Researcher: A phenylalanine sits on one of the target's helices, with several binder side chains gathered around it. The target is an SMI1/KNR4 family protein from Posidoniimonas polymericola, and the minibinder has 67 residues.

Target: MEFDMARRRVPISESEVNNLELQLDCQLPSEYKDFLSCHNGGLPARNVFAIGSDTDYWVDWLCWVDNNLAKPSEFADHESLAFTLFKYAGLVPDDTLAIGRCCRDDLLLLRIAGNEKGQIEYKEIAGLLGASRVKKEAMRNEGITVLAPDFAEFFDSLMLPRL

Starting binder: MLKLLIEIAKLINMQGNPEISEGIEKIAKKYGISTENVEKLFYLLMSDKEEGIKLIDELLKIKKKQQ

Modelled complex:
Amino acid sequence: MEFDMARRRVPISESEVNNLELQLDCQLPSEYKDFLSCHNGGLPARNVFAIGSDTDYWVDWLCWVDNNLAKPSEFADHESLAFTLFKYAGLVPDDTLAIGRCCRDDLLLLRIAGNEKGQIEYKEIAGLLGASRVKKEAMRNEGITVLAPDFAEFFDSLMLPRL
Amino acid sequence: MLKLLIEIAKLINMQGNPEISEGIEKIAKKYGISTENVEKLFYLLMSDKEEGIKLIDELLKIKKKQQ
């Protein structure tokens, strides 16, 4: 079943993904790269996920990327990966990327290194941008919930909103 | 370029008064850019991201030519 992906950008090519990996200085998990080659950001029609028995969680958007992450236009658009990386720099674990926004003010994280590379996580971050440096440092690795072992499993698990 | 941008963004987000100048000096040493230019980038990126990104691009092009 094809998902409705509002506000998505043109899918990126393999060479564009390679340039992204060079700029990030990492090898992105293959399932996330496959997503970018098919869908570049946007809001999926099935956007609800559960934590335990609680289904009051949702994706607001998945970030889009361009060939050049340092392009000014990417930093002007709050739905871009570049804007999100800039805005939340130092507030998420070092081995993650913030690849989406959730529940109005929280983040969807992708693990890009370590034993859990590829893992999708929910990060509670609301209110942290205005917090003290000490609290930001203390909370960098806190408020994190594992959602799925990889992006494909996470994306496939998304549900329709209850009306 | 992205790494430099992200490191300055970390400094912006994690600022404490005594640590700003130390962070600027550390970044300047790491990337071979003057402390004056890193400080300029810090304040530009806080107030005018578009101009800060242009300055980063210019500074990195100059470093590449000097190599």

Modeller: That is target Phe86, touched by binder Leu5, Ala9, Leu45 and Lys49. Every structure and binding effect here is computed, not measured.

Researcher: Edits are to the binder, and the partners I name are the target's. In helix 1, Leu5 lies against Phe75 and Phe86, and Lys10 against Ala89 and Gly90; in helix 4, Glu50 grazes Pro72. Does Leu5→Gln + Lys10→Gln + Glu50→Phe weaken or strengthen binding?

Modeller: Weakens, by prediction, with no reliable placement. A polar amide may suit those aromatic rings poorly, though the edits aren't separable.

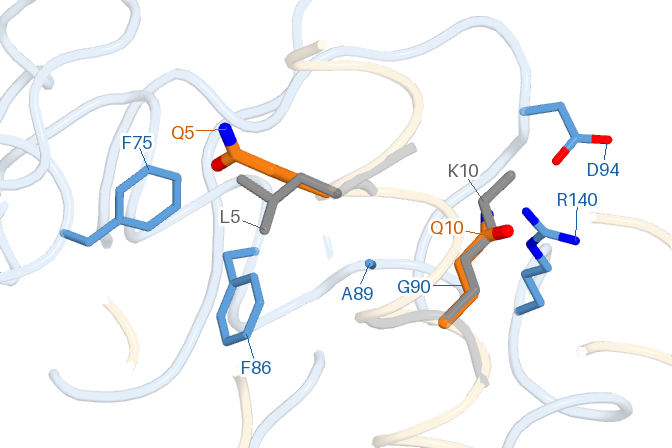
Lys10→Gln and Leu5→Gln near Phe75, Phe86 and Ala89, with old side chains gray, new ones orange and target residues blue. In every panel, a dashed line is a polar contact in that particular model; the text counts only contacts that most of the models share.

Researcher: Lys49, in helix 4, rests on Phe86. Would Lys49→His + Glu50→Asn make the binder better?

Modeller: Probably not; it looks unchanged. His49 adds Phe75 and Asn50 settles against Pro72, without evident benefit.

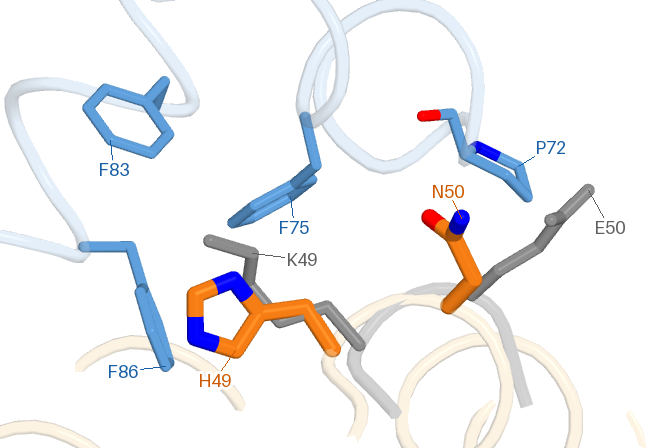
Lys49→His and Glu50→Asn near Pro72, Phe75 and Phe86.

Researcher: Met1 touches Ala70, while Ala9 and Lys49 meet Phe86. Up, down, or flat: binding after Met1→Asn + Ala9→Arg + Lys49→His?

Modeller: Down, as predicted, and the docking is uncertain. His49 was tolerated before, so suspicion falls on the others; arginine may crowd Phe86.

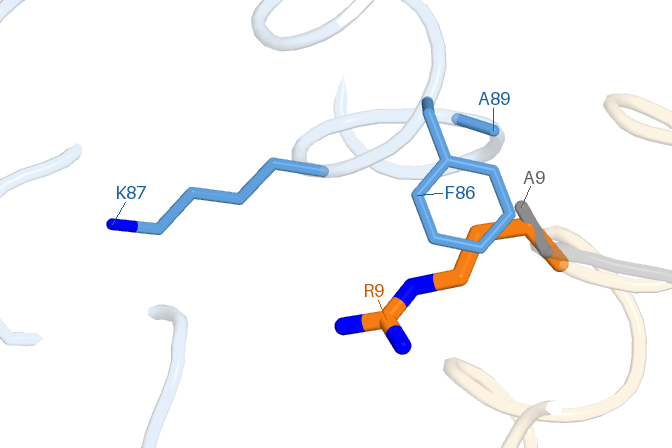
Ala9→Arg near Phe86, Lys87 and Ala89.

Researcher: Along helix 4, Lys49 meets Phe86, Ile53 covers Pro72 and Phe75, and Asp57 has no steady partner. If built, would Lys49→Pro + Ile53→Val + Asp57→Gln beat the start?

Modeller: Most likely, yes, by a large predicted margin; it becomes the incumbent. Pro49 and Val53 keep those contacts, while Gln57 meets Pro72 and hydrogen-bonds to Ala70's backbone. Binder Ile12, Asn13 and Lys54 gain Phe86, Leu91 and Pro72 respectively. Compact side chains and a longer amide may together seat the helix better.

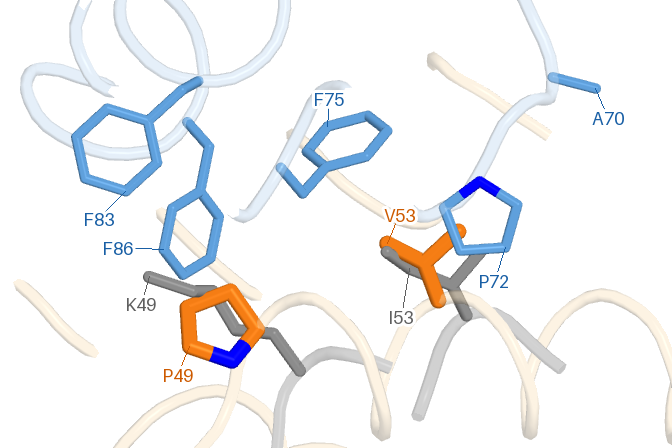
Ile53→Val and Lys49→Pro near Pro72, Phe75 and Phe86.

Researcher: Leu5 and helix 3's Leu45 both touch Phe86, and Glu50 now sits on Pro72. Does Leu5→Phe + Leu45→Glu + Glu50→Asp weaken or strengthen binding?

Modeller: Weakens greatly in the model, leaving no dependable pose. Extra bulk or a carboxylate against Phe86 could be responsible.

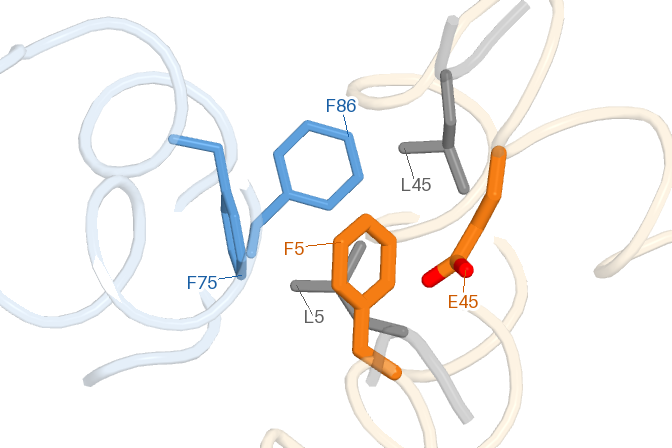
Leu5→Phe and Leu45→Glu near Phe75 and Phe86.

Researcher: Leu2 contacts Gln23, and Leu5 both phenylalanines. Asn13 touches Leu91 and hydrogen-bonds to the backbone of Lys87 and Ala89. Would Leu2→Met + Leu5→Phe + Asn13→Leu improve the binder?

Modeller: Probably not; it looks far worse, with no settled placement. Leucine cannot make those side-chain hydrogen bonds, although Phe5 is again a suspect.

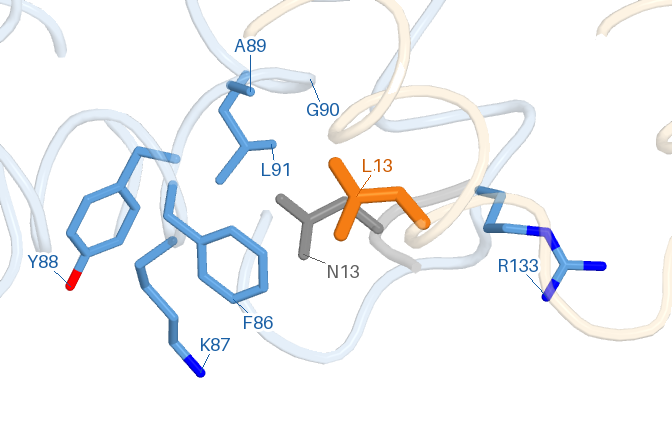
Asn13→Leu near Lys87, Ala89 and Leu91.

Researcher: Met1 sits on Ala70, Ala9 on Phe86 and Glu50 on Pro72. Up, down, or flat after Met1→Phe + Ala9→Ile + Glu50→Val?

Modeller: Sharply down, in prediction, without a trustworthy pose. Branched isoleucine may not fit beside Phe86, but any of the three could contribute.

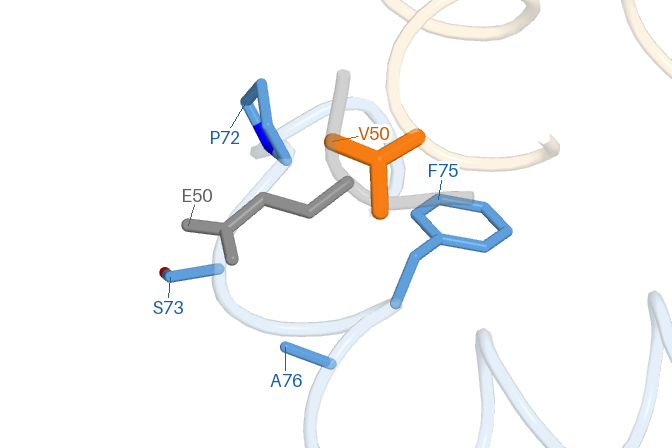
Glu50→Val near Pro72, Ser73 and Phe75.

Researcher: Asn13 holds the backbone of Lys87 and Ala89, Met14 touches Gly90, Arg133 and Lys136, and helix 2's Pro18 has no regular partner. Would Asn13→Lys + Met14→Gln + Pro18→Trp beat the incumbent?

Modeller: Probably not; it is expected to fall far short, and its placement is unclear. Lysine may disrupt the short amide's hydrogen bonds and bring positive charge near a basic patch.

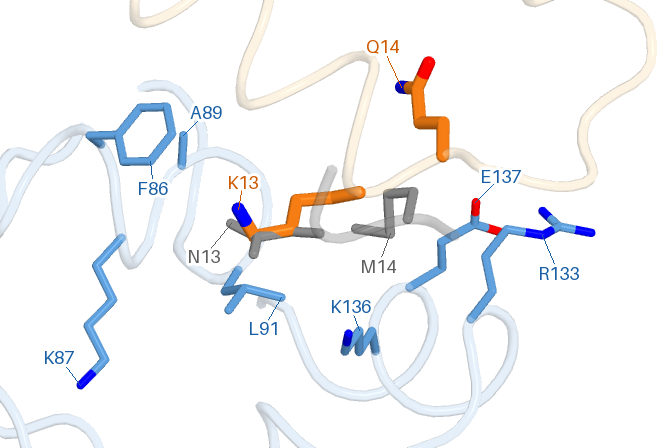
Asn13→Lys and Met14→Gln near Lys87, Ala89, Arg133 and Lys136.

Researcher: Lys10 lies on Ala89 and Gly90, loop residue Gln15 brushes Arg133, and Glu50 meets Pro72. Does Lys10→Met + Gln15→Met + Glu50→Gln weaken or strengthen binding?

Modeller: Neither; predicted binding is steady. Met10 keeps Ala89, and the other two keep their partners. Binder Met14 gains Leu91, while Asn17 loses Arg133 and Gln57 its hydrogen bond. The charges at 10 and 50 seem dispensable.

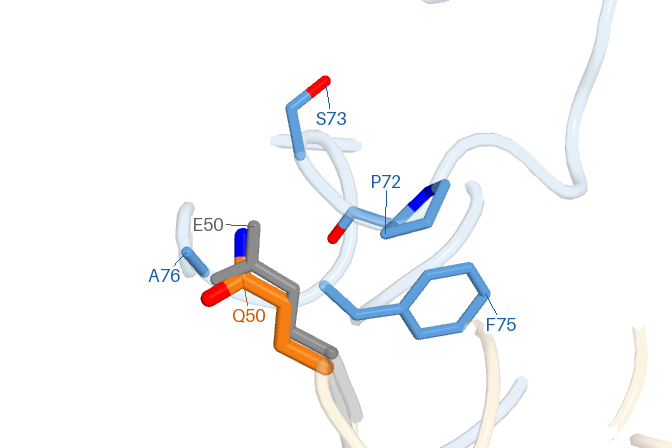
Glu50→Gln near Pro72 and Ser73.

Researcher: Ala9 presses on Phe86, and Phe42, in helix 3, makes no lasting target contact. Would Ala9→Gly + Phe42→Tyr make the binder better?

Modeller: Probably, yes; the prediction makes it the incumbent. Gly9 only skims Phe86 and Ala89, and Tyr42 still has no partner. Binder Leu2 gains Ala82 and Glu50 gains Ser73, while Met1, Asn17 and Pro49 each lose a contact. Removing the methyl may let helix 1 settle, though tyrosine could help indirectly.

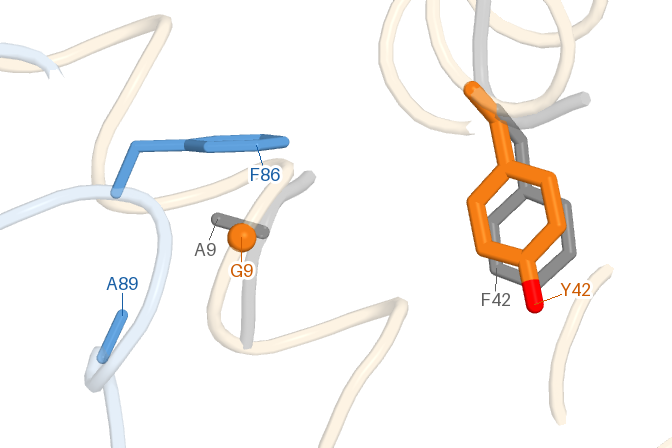
Ala9→Gly and Phe42→Tyr, with target Phe86 and Ala89.

Researcher: Gly9 skims Phe86 and Ala89, and Pro49 now rests on Phe75. Up, down, or flat after Gly9→Phe + Pro49→Leu?

Modeller: Far down, as computed. Phe9 reaches Phe86 and Leu49 keeps Phe75, but the binder shifts: its Leu5 leaves Phe75 and its Ile12 leaves Phe86. The larger residues probably wedge it out of position.

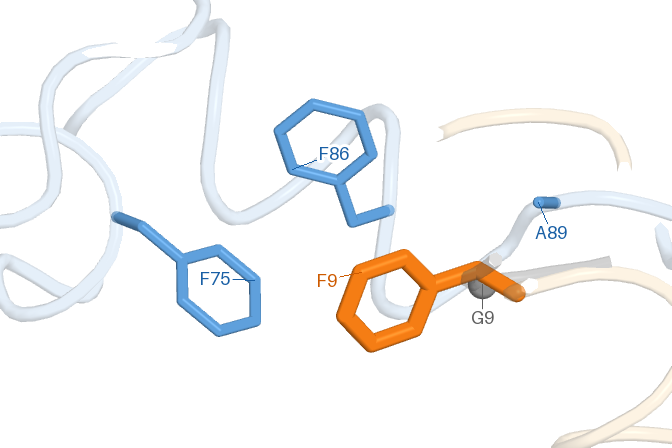
Gly9→Phe near Phe75, Phe86 and Ala89.

Researcher: Ile12 and Leu45 touch Phe86; Val53 covers Pro72 and Phe75. If built, would Ile12→Val + Leu45→Val + Val53→Ala beat the incumbent?

Modeller: Probably not; it is predicted to fall short. Val12 loses Phe86, while Val45 and Ala53 keep their partners. Trimming here probably leaves the rings less well covered.

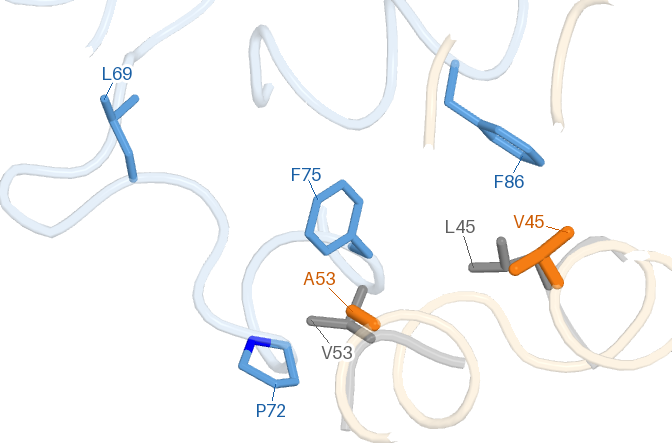
Val53→Ala and Leu45→Val near Pro72, Phe75 and Phe86.

Researcher: Loop residue Gly16 and helix 2's Asn17 lack steady partners; Glu50 touches Pro72 and Ser73. Does Gly16→Asp + Asn17→Asp + Glu50→Thr weaken or strengthen binding?

Modeller: Strengthens, by prediction, giving a new incumbent. Asp16 forms a salt bridge with Arg133, Asp17 stays unpartnered, Thr50 keeps both contacts, and binder Met1 gains Leu69. Negative charge plausibly suits this basic patch.

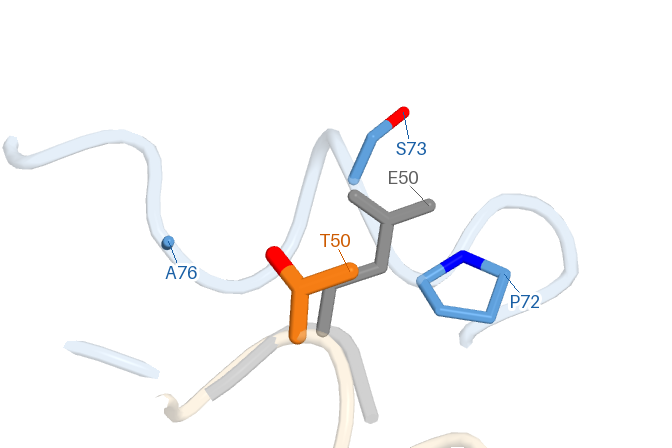
Glu50→Thr near Pro72, Ser73 and Ala76.

Researcher: Asp16 pairs with Arg133, and Thr50 sits on Pro72 and Ser73. Would Asp16→Glu + Thr50→Glu improve the binder?

Modeller: Probably not; it looks unchanged. Glu50 keeps both partners, and Glu16 touches Arg133 without the salt bridge. Nearby negative charge may therefore matter more than that exact pairing.

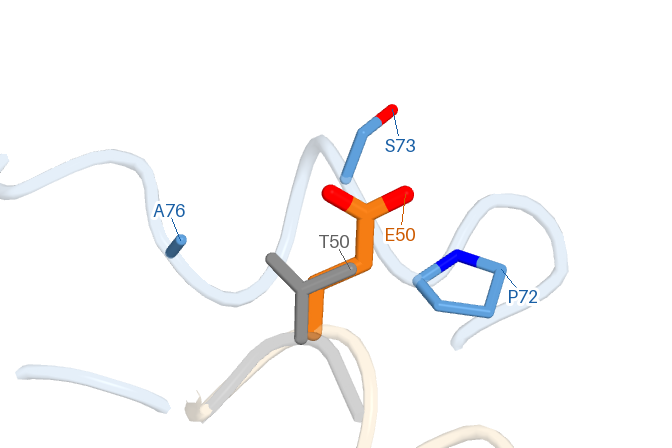
Thr50→Glu near Pro72, Ser73 and Ala76.

Researcher: Gly9 grazes Phe86, Asp16 bridges to Arg133, and Pro49 nestles against Phe75, Ala76 and Phe83. Up, down, or flat after Gly9→Ala + Asp16→Leu + Pro49→Lys?

Modeller: Steeply down, in the model. Ala9 meets Phe86, Leu16 loses Arg133, and Lys49 trades Phe75 and Ala76 for Phe86. Binder Leu2 and Ile12 lose Ala82 and Phe86 respectively. Added bulk and lost acidity may both contribute.

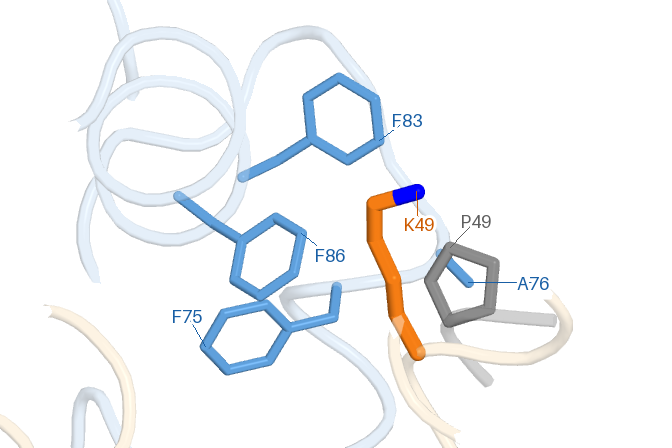
Pro49→Lys near Phe75, Ala76, Phe83 and Phe86.

Researcher: Leu2 touches Gln23, Leu24 and Ala82, and Leu45 touches Phe86. Gln57 meets Pro72 and now hydrogen-bonds to Leu69's backbone. Would Leu2→Gln + Leu45→Lys + Gln57→Asn beat the incumbent?

Modeller: Probably not; it is expected to fall far short. The binder moves, with Gln2 hydrogen-bonding to the backbone of Thr96 and Lys45 to that of Lys87 and Ala89. Asn57 loses contact, and binder Leu5 leaves Phe75. The new bonds apparently cannot replace the lost nonpolar fit and glutamine's reach.

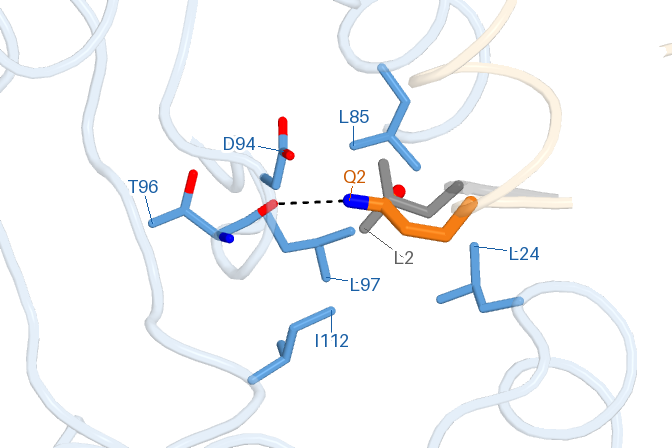
Leu2→Gln near Leu24, Leu85 and Thr96, with the earlier binder overlaid.

Researcher: Which design comes out best?

Modeller: The one carrying Ala9→Gly + Gly16→Asp + Asn17→Asp + Phe42→Tyr + Lys49→Pro + Glu50→Thr + Ile53→Val + Asp57→Gln. It is predicted to bind far better than the start, with a confidently modelled interface.

Final binder: MLKLLIEIGKLINMQDDPEISEGIEKIAKKYGISTENVEKLYYLLMSDPTEGVKLIQELLKIKKKQQ

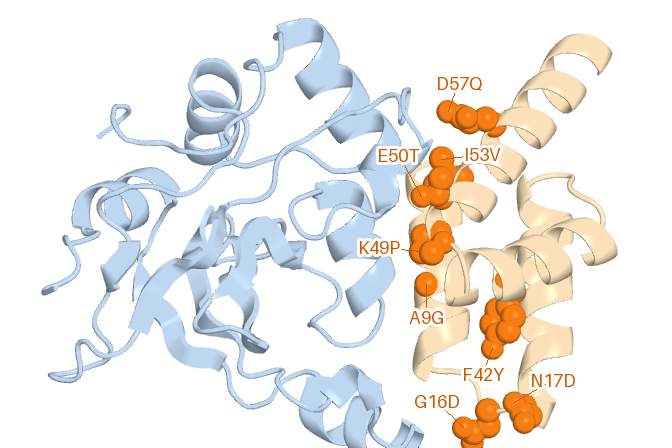
The final complex, with the target pale blue, the binder pale orange and side chains differing from the start as orange spheres.

Researcher: What does this target want from a binder?

Modeller: The edits came in groups, so single-position preferences are inferences. The predictions favor medium aliphatic side chains over the target's nonpolar face: binder Leu2 on Leu24 and Ala82, Leu5 and Val53 on Phe75, and Ile12 and Leu45 on Phe86. They favor glycine at binder position 9 and compact proline at 49.

At the edges, they favor binder Asn13 and Gln57 hydrogen-bonding to target backbone, and an acidic residue at 16 near target Arg133. Position 50 accepts several polar residues. They disfavor bulk at 5 and 9, polar or charged replacements for the interface leucines, trimming 12, 45 and 53 together, and losing the amide at 13.